A binder for this site on the YlxR domain-containing protein from an Actinomycetes bacterium faces a mixed chemical problem: the surface is rich in arginine, whose charge needs water or a polar partner, yet it also presents aromatic rings and loop backbone. All structures and binding effects described here are computed, not measured.

Target: MPIPIRSCIACRKRENYSELLRVVRVGNQVLPDEDHRKFGRGAWLHRNCFDLAKERRSFQRAFRTDESLSMEPLEKFLNN

Starting binder: QNPSLNEAVEMNKDKLSPEAKRYLKIFGELGVRMDGDEEFADAYEEKAKEIARLLQEGKFDEAFKVLSSFVNKNIHILQ

Folding the sequences together gives this model.
Amino acid sequence: MPIPIRSCIACRKRENYSELLRVVRVGNQVLPDEDHRKFGRGAWLHRNCFDLAKERRSFQRAFRTDESLSMEPLEKFLNN
Amino acid sequence: QNPSLNEAVEMNKDKLSPEAKRYLKIFGELGVRMDGDEEFADAYEEKAKEIARLLQEGKFDEAFKVLSSFVNKNIHILQ
């Protein structure tokens, strides 16, 4: 089975998905999904593209929502 | 007050059979494989909400039927 290719939602560069962090929207929160076990619509980004993703509203676009999303769980994960 | 499937599974993990856990793993794998496919994502989210509701209501046999039906219909995607 070929390794899936995904685009970073912020910079849009195509990578083997092993180079990206999967994140999942749960309610109005964006959660990291490092082990690919979270159920839901996923988006993929470089760990160092978090600020760019916020600047470009990449999470809202990826999850197809105008709703306010809390990035606090993802931000805490990335700052550890 | 609608728990996510992630929350419903965590709250009920000790009540789930090994077979249900195997099917949930495959359900998760389908979601990851089909990230970016909007039509699949809409159907997937609908089923995840239904399964979560049934788990919250303690209807484990019904939840398993919904889960296994969706997985069996779509498992070819992983092959």
């Amino acid at each position: 089975m070929p390794i899936p290719i995904r685009s970073c939602i912020a910079c849009r560069k195509r990578e083997n998905y092993s180079e990206l962090l999967r994140v999942v929207r749960v309610g109005n929160q964006v959660l990291p999904d490092e082990d690919h076990r979270k159920f839901g619509r996923g988006a993929w980004l470089h760990r160092n593209c978090f600020d760019l993703a916020k600047e470009r509203r990449s999470f809202q676009r990826a999850f197809r929502t105008d709703e306010s999303l809390s990035m606090e769980p993802l931000e805490k994960f990335l700052n550890n | 007050q609608n728990p996510s499937l992630n929350e419903a599974v965590e709250m009920n993990k000790d009540k789930l059979s090994p077979e249900a856990k195997r099917y949930l793993k495959i359900f998760g794998e389908l979601g990851v494989r089909m990230d970016g496919d909007e039509e699949f994502a809409d159907a997937y989210e609908e089923k995840a909400k239904e399964i979560a509701r049934l788990l919250q209501e303690g209807k484990f046999d019904e939840a398993f039927k919904v889960l296994s039906s969706f997985v069996n219909k779509n498992i070819h995607i992983l092959q």

The starting minibinder, the first lead, has 79 residues. Its helices 1 and 2 surround target Phe39, the loop after helix 2 meets target Arg22 and Trp44, and helix 3 faces target Arg41. All edits are to the binder.

## Design 1: L5W and Y44Q

Leu5 in helix 1 packs against target Phe39, and Tyr44 in helix 3 against target Gly40. After L5W and Y44Q, the predicted interface is much less stable. Both new residues and binder Ala48 touch Phe39, but binder Asn6, Val9 and Leu24 lose their packing on it, suggesting that the pocket around the ring is distorted.

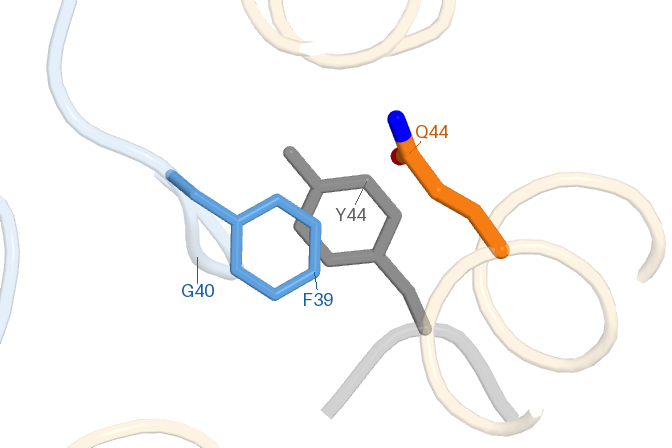
Y44Q near target Phe39 and Gly40, with old side chains gray, new ones orange and target residues blue. Only one of the repeated predictions is pictured each time, with dashes for its possible hydrogen bonds; the text follows the consensus of the predictions, so the two can differ.

## Design 2: G28A and R33E

In helix 2, Gly28 grazes target Phe39, while Arg33 contacts target Met1 and makes a backbone hydrogen bond to target Arg6. The G28A/R33E variant is a stronger predicted binder and becomes the current lead. Ala28 packs against target Arg37 and Phe39, whereas Glu33 only brushes Arg6. The added methyl may fill a gap, and removing a positive charge may also suit this basic surface.

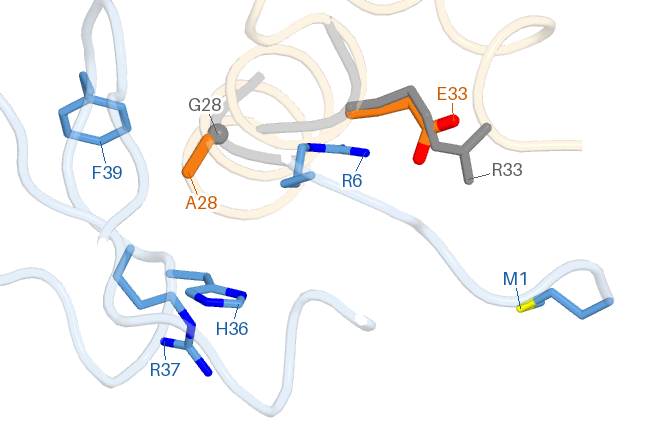
G28A and R33E with target Met1, Arg6, His36, Arg37 and Phe39.

## Design 3: E33F and E45N

Glu33 lightly touches target Arg6, and Glu45 in helix 3 forms a salt bridge with target Arg41. With E33F and E45N, the target is expected to be held far more weakly. Phe33 reaches target Pro4, but Asn45 has no steady contact and binder Glu38 also loses Arg41. The new packing perhaps cannot offset the weakened charge pairing.

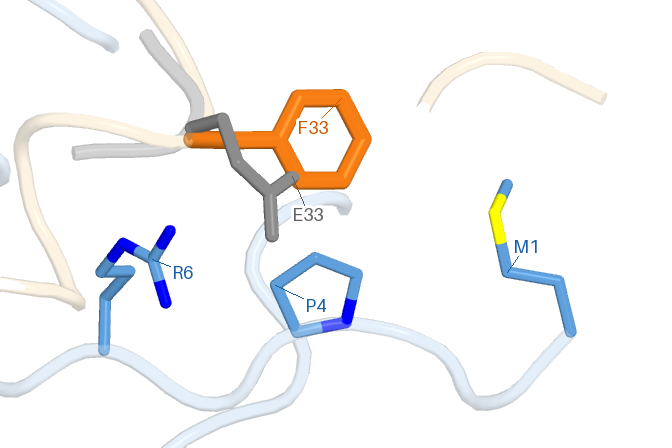
E33F with target Met1, Pro4 and Arg6.

## Design 4: E38S and Y44I

In helix 3, Glu38 pairs with target Arg41 and Arg64, and Tyr44 skims target Phe39 and Gly40. E38S and Y44I leave a much less stable modelled interface. Neither replacement keeps a steady contact, so the cost could lie in the lost charge, the lost aromatic ring or both.

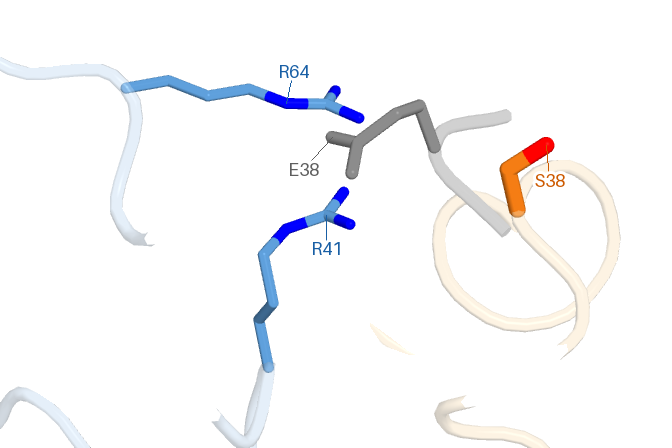
E38S with target Arg41 and Arg64.

## Design 5: E38W and E45Y

Glu38 and Glu45 both form salt bridges with target Arg41, and Glu38 also with target Arg64. The E38W/E45Y variant is predicted to be a far weaker binder. Trp38 lies against target Arg41, Phe63 and Arg64, while Tyr45 hardly reaches Arg41. Aromatic packing seems a poor substitute for both acids together.

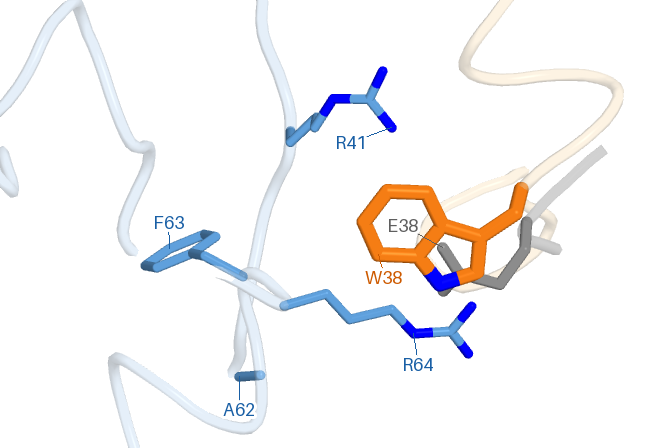
E38W with target Arg41, Ala62, Phe63 and Arg64.

## Design 6: L5P and N6W

Leu5 rests on target Phe39, while its neighbor Asn6 contacts target Lys38 and Phe39 and hydrogen-bonds to the Phe39 backbone. Should L5P and N6W be adopted, the predicted hold is much looser. Pro5 scarcely meets the ring, and Trp6 retains the packing without the hydrogen bond. Both losses probably matter, and proline may also alter the start of helix 1.

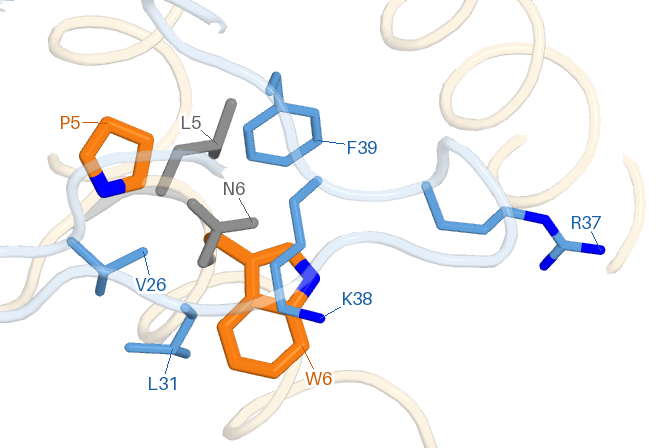
L5P and N6W with target Val26, Leu31, Arg37, Lys38 and Phe39.

## Design 7: S4G and E45D

Ser4, just before helix 1, grazes target Val26, and Glu45 pairs with target Arg41. After S4G and E45D, the computed interface is far less stable. Gly4 has no steady contact, but Asp45 keeps the salt bridge. These small contact changes do not explain so large a drop.

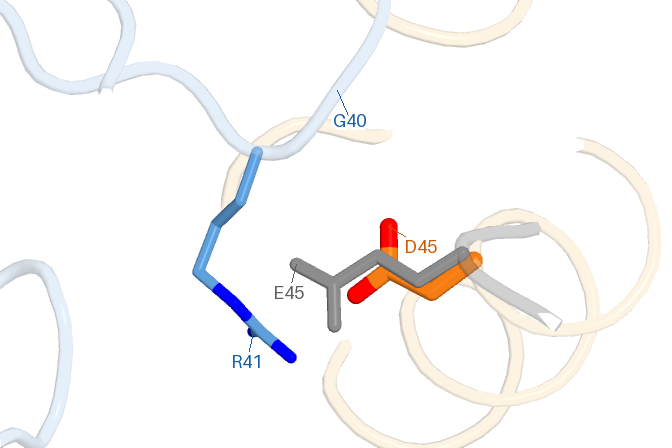
E45D with target Gly40 and Arg41.

## Design 8: A28G and E45I

Ala28 packs against target Arg37 and Phe39, and Glu45 is paired with target Arg41. A28G with E45I gives a weaker predicted binder. Ile45 trades the salt bridge for packing on target Gly40 and Arg41. Gly28 barely reaches Phe39, and binder Lys25 loses contact with Arg37. This is consistent with a useful methyl at position 28, although neither edit is isolated.

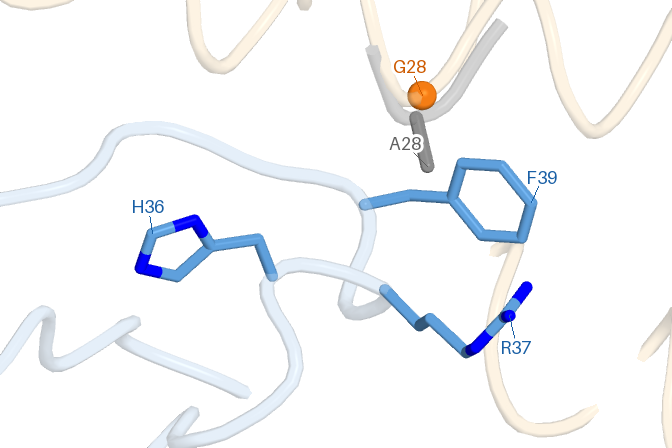
A28G with target His36, Arg37 and Phe39.

## Design 9: E33M and D35E

Glu33 brushes target Arg6. Asp35, in the following loop, pairs with target Arg22 and hydrogen-bonds to target Trp44 and the Gly42 backbone. With E33M and D35E, the target is expected to be held more tightly, and this design becomes the current lead.

Met33 packs against target Met1 and Pro4 and restores the backbone hydrogen bond to Arg6. Glu35, one methylene longer than aspartate, keeps the earlier polar contacts and adds a salt bridge to Arg6. These gains apparently outweigh the salt bridges that binder Glu38 and Asp42 lose.

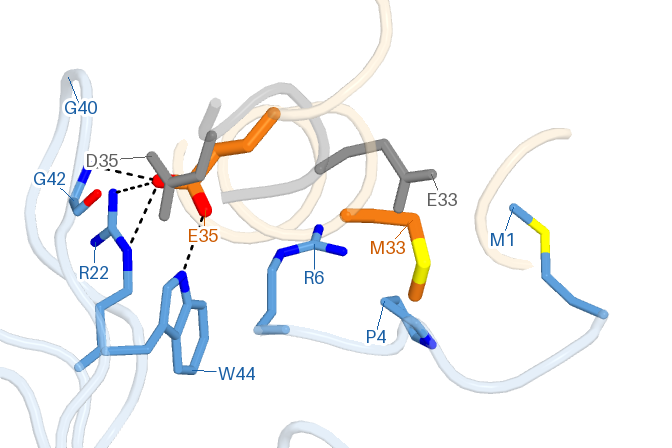
E33M and D35E with target Met1, Pro4, Arg6, Arg22, Gly40, Gly42 and Trp44.

## Design 10: L5K, E35Q and Y44H

Leu5 contacts target Phe39, Glu35 bridges target Arg6 and Arg22, and Tyr44 skims target Phe39 and Gly40. After L5K, E35Q and Y44H, the predicted interface is much less stable. The binder cannot be placed reliably, so its contacts are unknown. Neutralizing the bridging acid and putting charge beside Phe39 are both plausible causes.

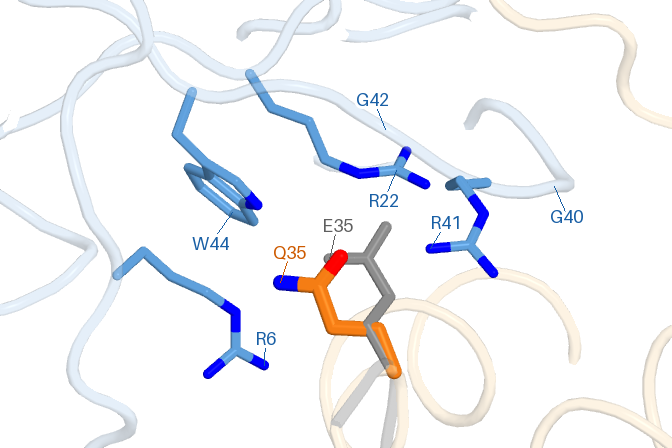
E35Q, laid onto the earlier design's pose, with target Arg6, Arg22, Gly40, Arg41, Gly42 and Trp44.

## Design 11: F27S and E29A

In helix 2, Phe27 packs against target Phe39, and Glu29 pairs with target Arg37. The F27S/E29A variant is modelled as a weaker binder. Ser27 only grazes Phe39, binder Val9 loses its packing there, and Ala29 merely brushes target His36. Serine likely leaves the pocket incomplete, though the lost salt bridge may contribute.

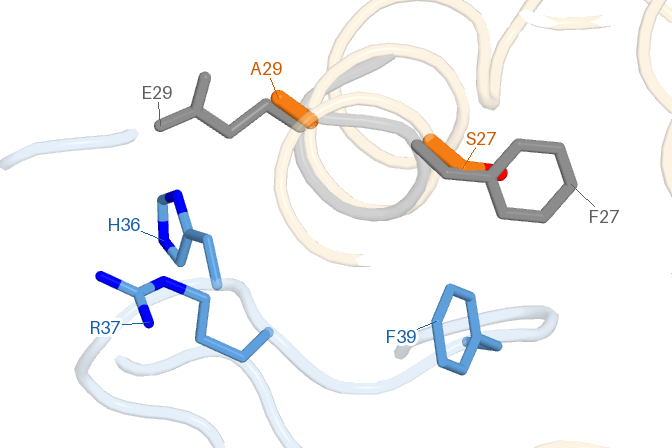
F27S and E29A with target His36, Arg37 and Phe39.

## Design 12: E29K, A41M and L55I

Glu29 pairs with target Arg37, while Ala41 and Leu55 in helix 3 have no steady target contact. With E29K, A41M and L55I, the predicted hold is tighter, making this the current lead.

Lys29 gives up the salt bridge and just touches target His36, and Ile55 still has no steady contact. Met41 packs against target Arg41, binder Glu38 and Asp42 regain salt bridges to it, and Glu45 adds packing. Methionine may steady the arginine among these acids, but the three edits are not separated.

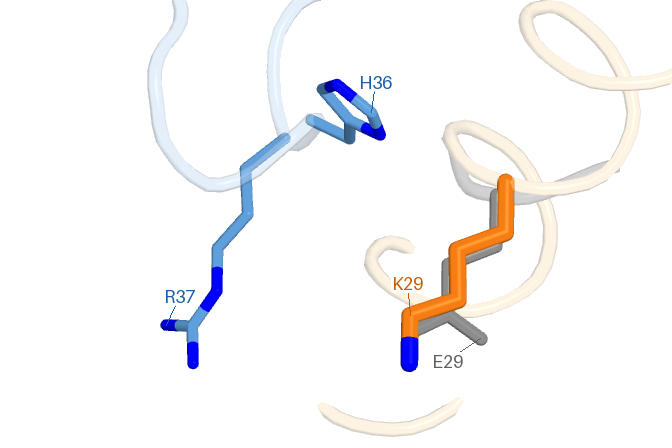
E29K with target His36 and Arg37.

## Design 13: N6G and Y44R

Asn6 contacts target Val26, Lys38 and Phe39 and hydrogen-bonds to the Phe39 backbone, while Tyr44 skims target Phe39 and Gly40. N6G and Y44R make the computed interface far less stable. Arg44 now bonds to that backbone, but Gly6 hardly touches Phe39. Binder Glu7 and Val9 lose packing, and Glu35 loses target Arg6, suggesting a disturbance that spreads across the interface.

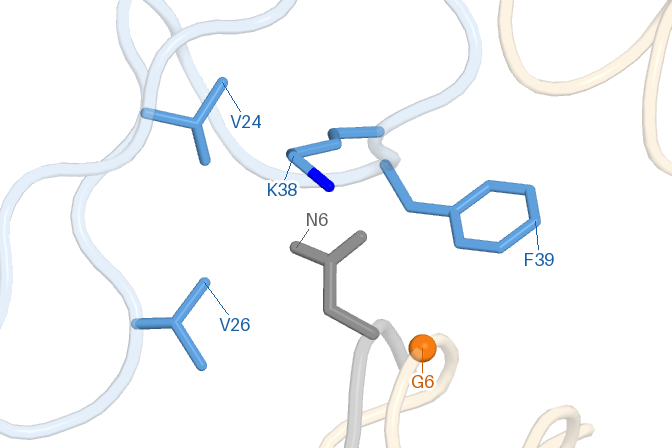
N6G with target Val24, Val26, Lys38 and Phe39.

## Design 14: E7N and E45V

Glu7 in helix 1 rests on target Val26, and Glu45 packs and pairs with target Arg41. The E7N/E45V variant is predicted to bind about as well as the current lead, which is retained. Both replacements make only faint contact. Glu45 thus appears dispensable here, perhaps because other helix 3 residues already engage Arg41.

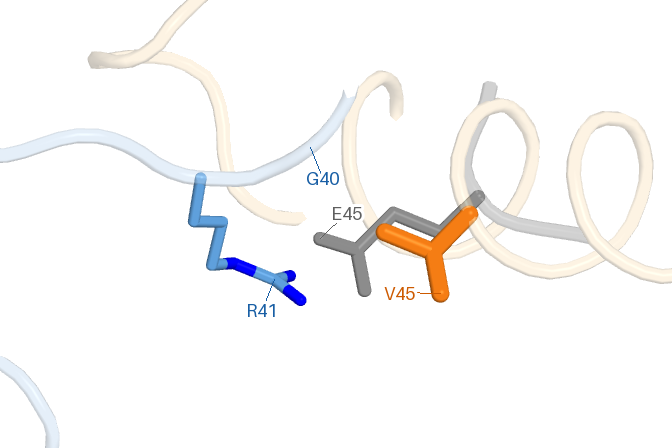
E45V with target Gly40 and Arg41.

## Design 15: V9T and L24F

Val9 in helix 1 and Leu24 in helix 2 both pack against target Phe39. With V9T and L24F, the target is expected to be held about equally tightly, and the current lead stays. Both replacements still contact the ring, probably because threonine resembles valine in shape and phenylalanine remains hydrophobic.

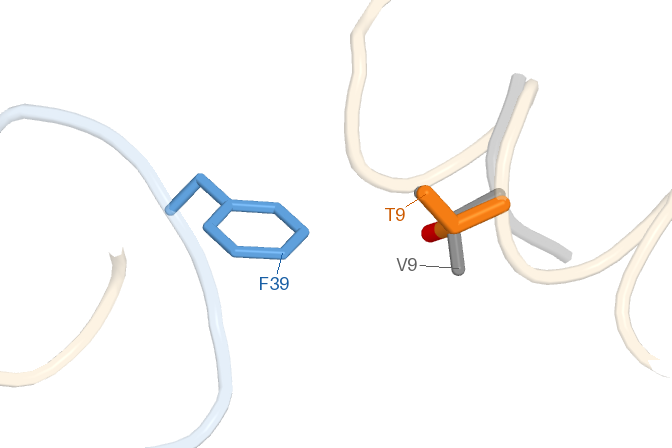
V9T with target Phe39.

## Design 16: E7K and E45P

Glu7 contacts target Val26, and Glu45 engages target Arg41. After E7K and E45P, the modelled interface is much less stable. Neither replacement holds a steady contact, binder Glu38 and Met41 lose Arg41, and Val9 loses target Phe39. Since design 14 tolerates edits at both positions, proline disrupting helix 3 is a likely cause, though the charge reversal may add to it.

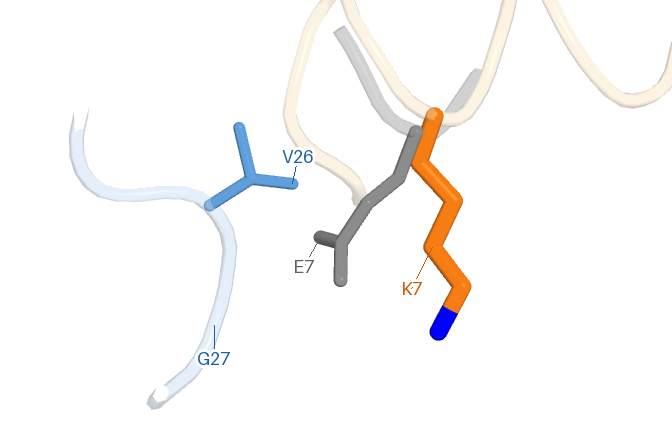
E7K with target Val26 and Gly27.

## What the target asks of a binder

Design 12 is the best overall, with a confidently modelled interface and far better predicted binding than the start. It carries G28A, E29K, R33M, D35E, A41M and L55I.

Final binder: QNPSLNEAVEMNKDKLSPEAKRYLKIFAKLGVMMEGDEEFMDAYEEKAKEIARLIQEGKFDEAFKVLSSFVNKNIHILQ

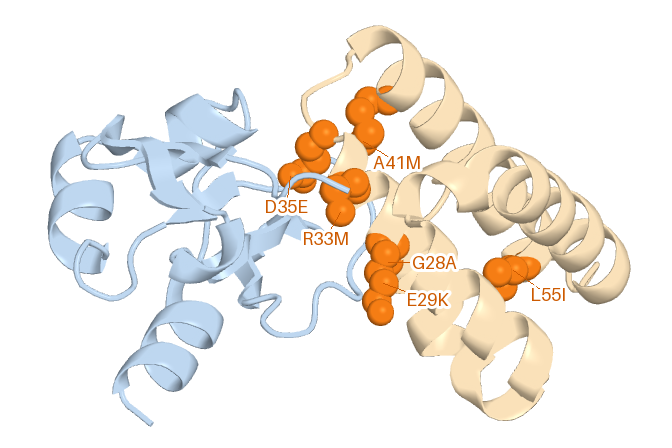
The final complex, with the target pale blue, the binder pale orange and side chains that differ from the start as orange spheres.

The predictions favor a largely hydrophobic pocket for target Phe39, built from binder Leu5, Val9, Leu24, Phe27 and Ala28, with Asn6 bonding to the target backbone. Threonine at 9 with phenylalanine at 24 is tolerated. Binder Val32 and Met33 supply nonpolar packing and backbone hydrogen bonds to target Arg6, and glutamate at 35 bridges target Arg6 and Arg22. Target Arg41 is best served by acids at binder positions 38 and 42 with methionine at 41. The acids at 7, 29 and 45 can be replaced in some combinations.

The predictions disfavor helical prolines, serine at 27, and removal of the acid at 35 or 38. Every design replacing binder Leu5, Asn6 or Tyr44 also fares far worse, even though Tyr44 contacts the target only lightly. Because edits always come in combination, these single-position preferences remain inferences.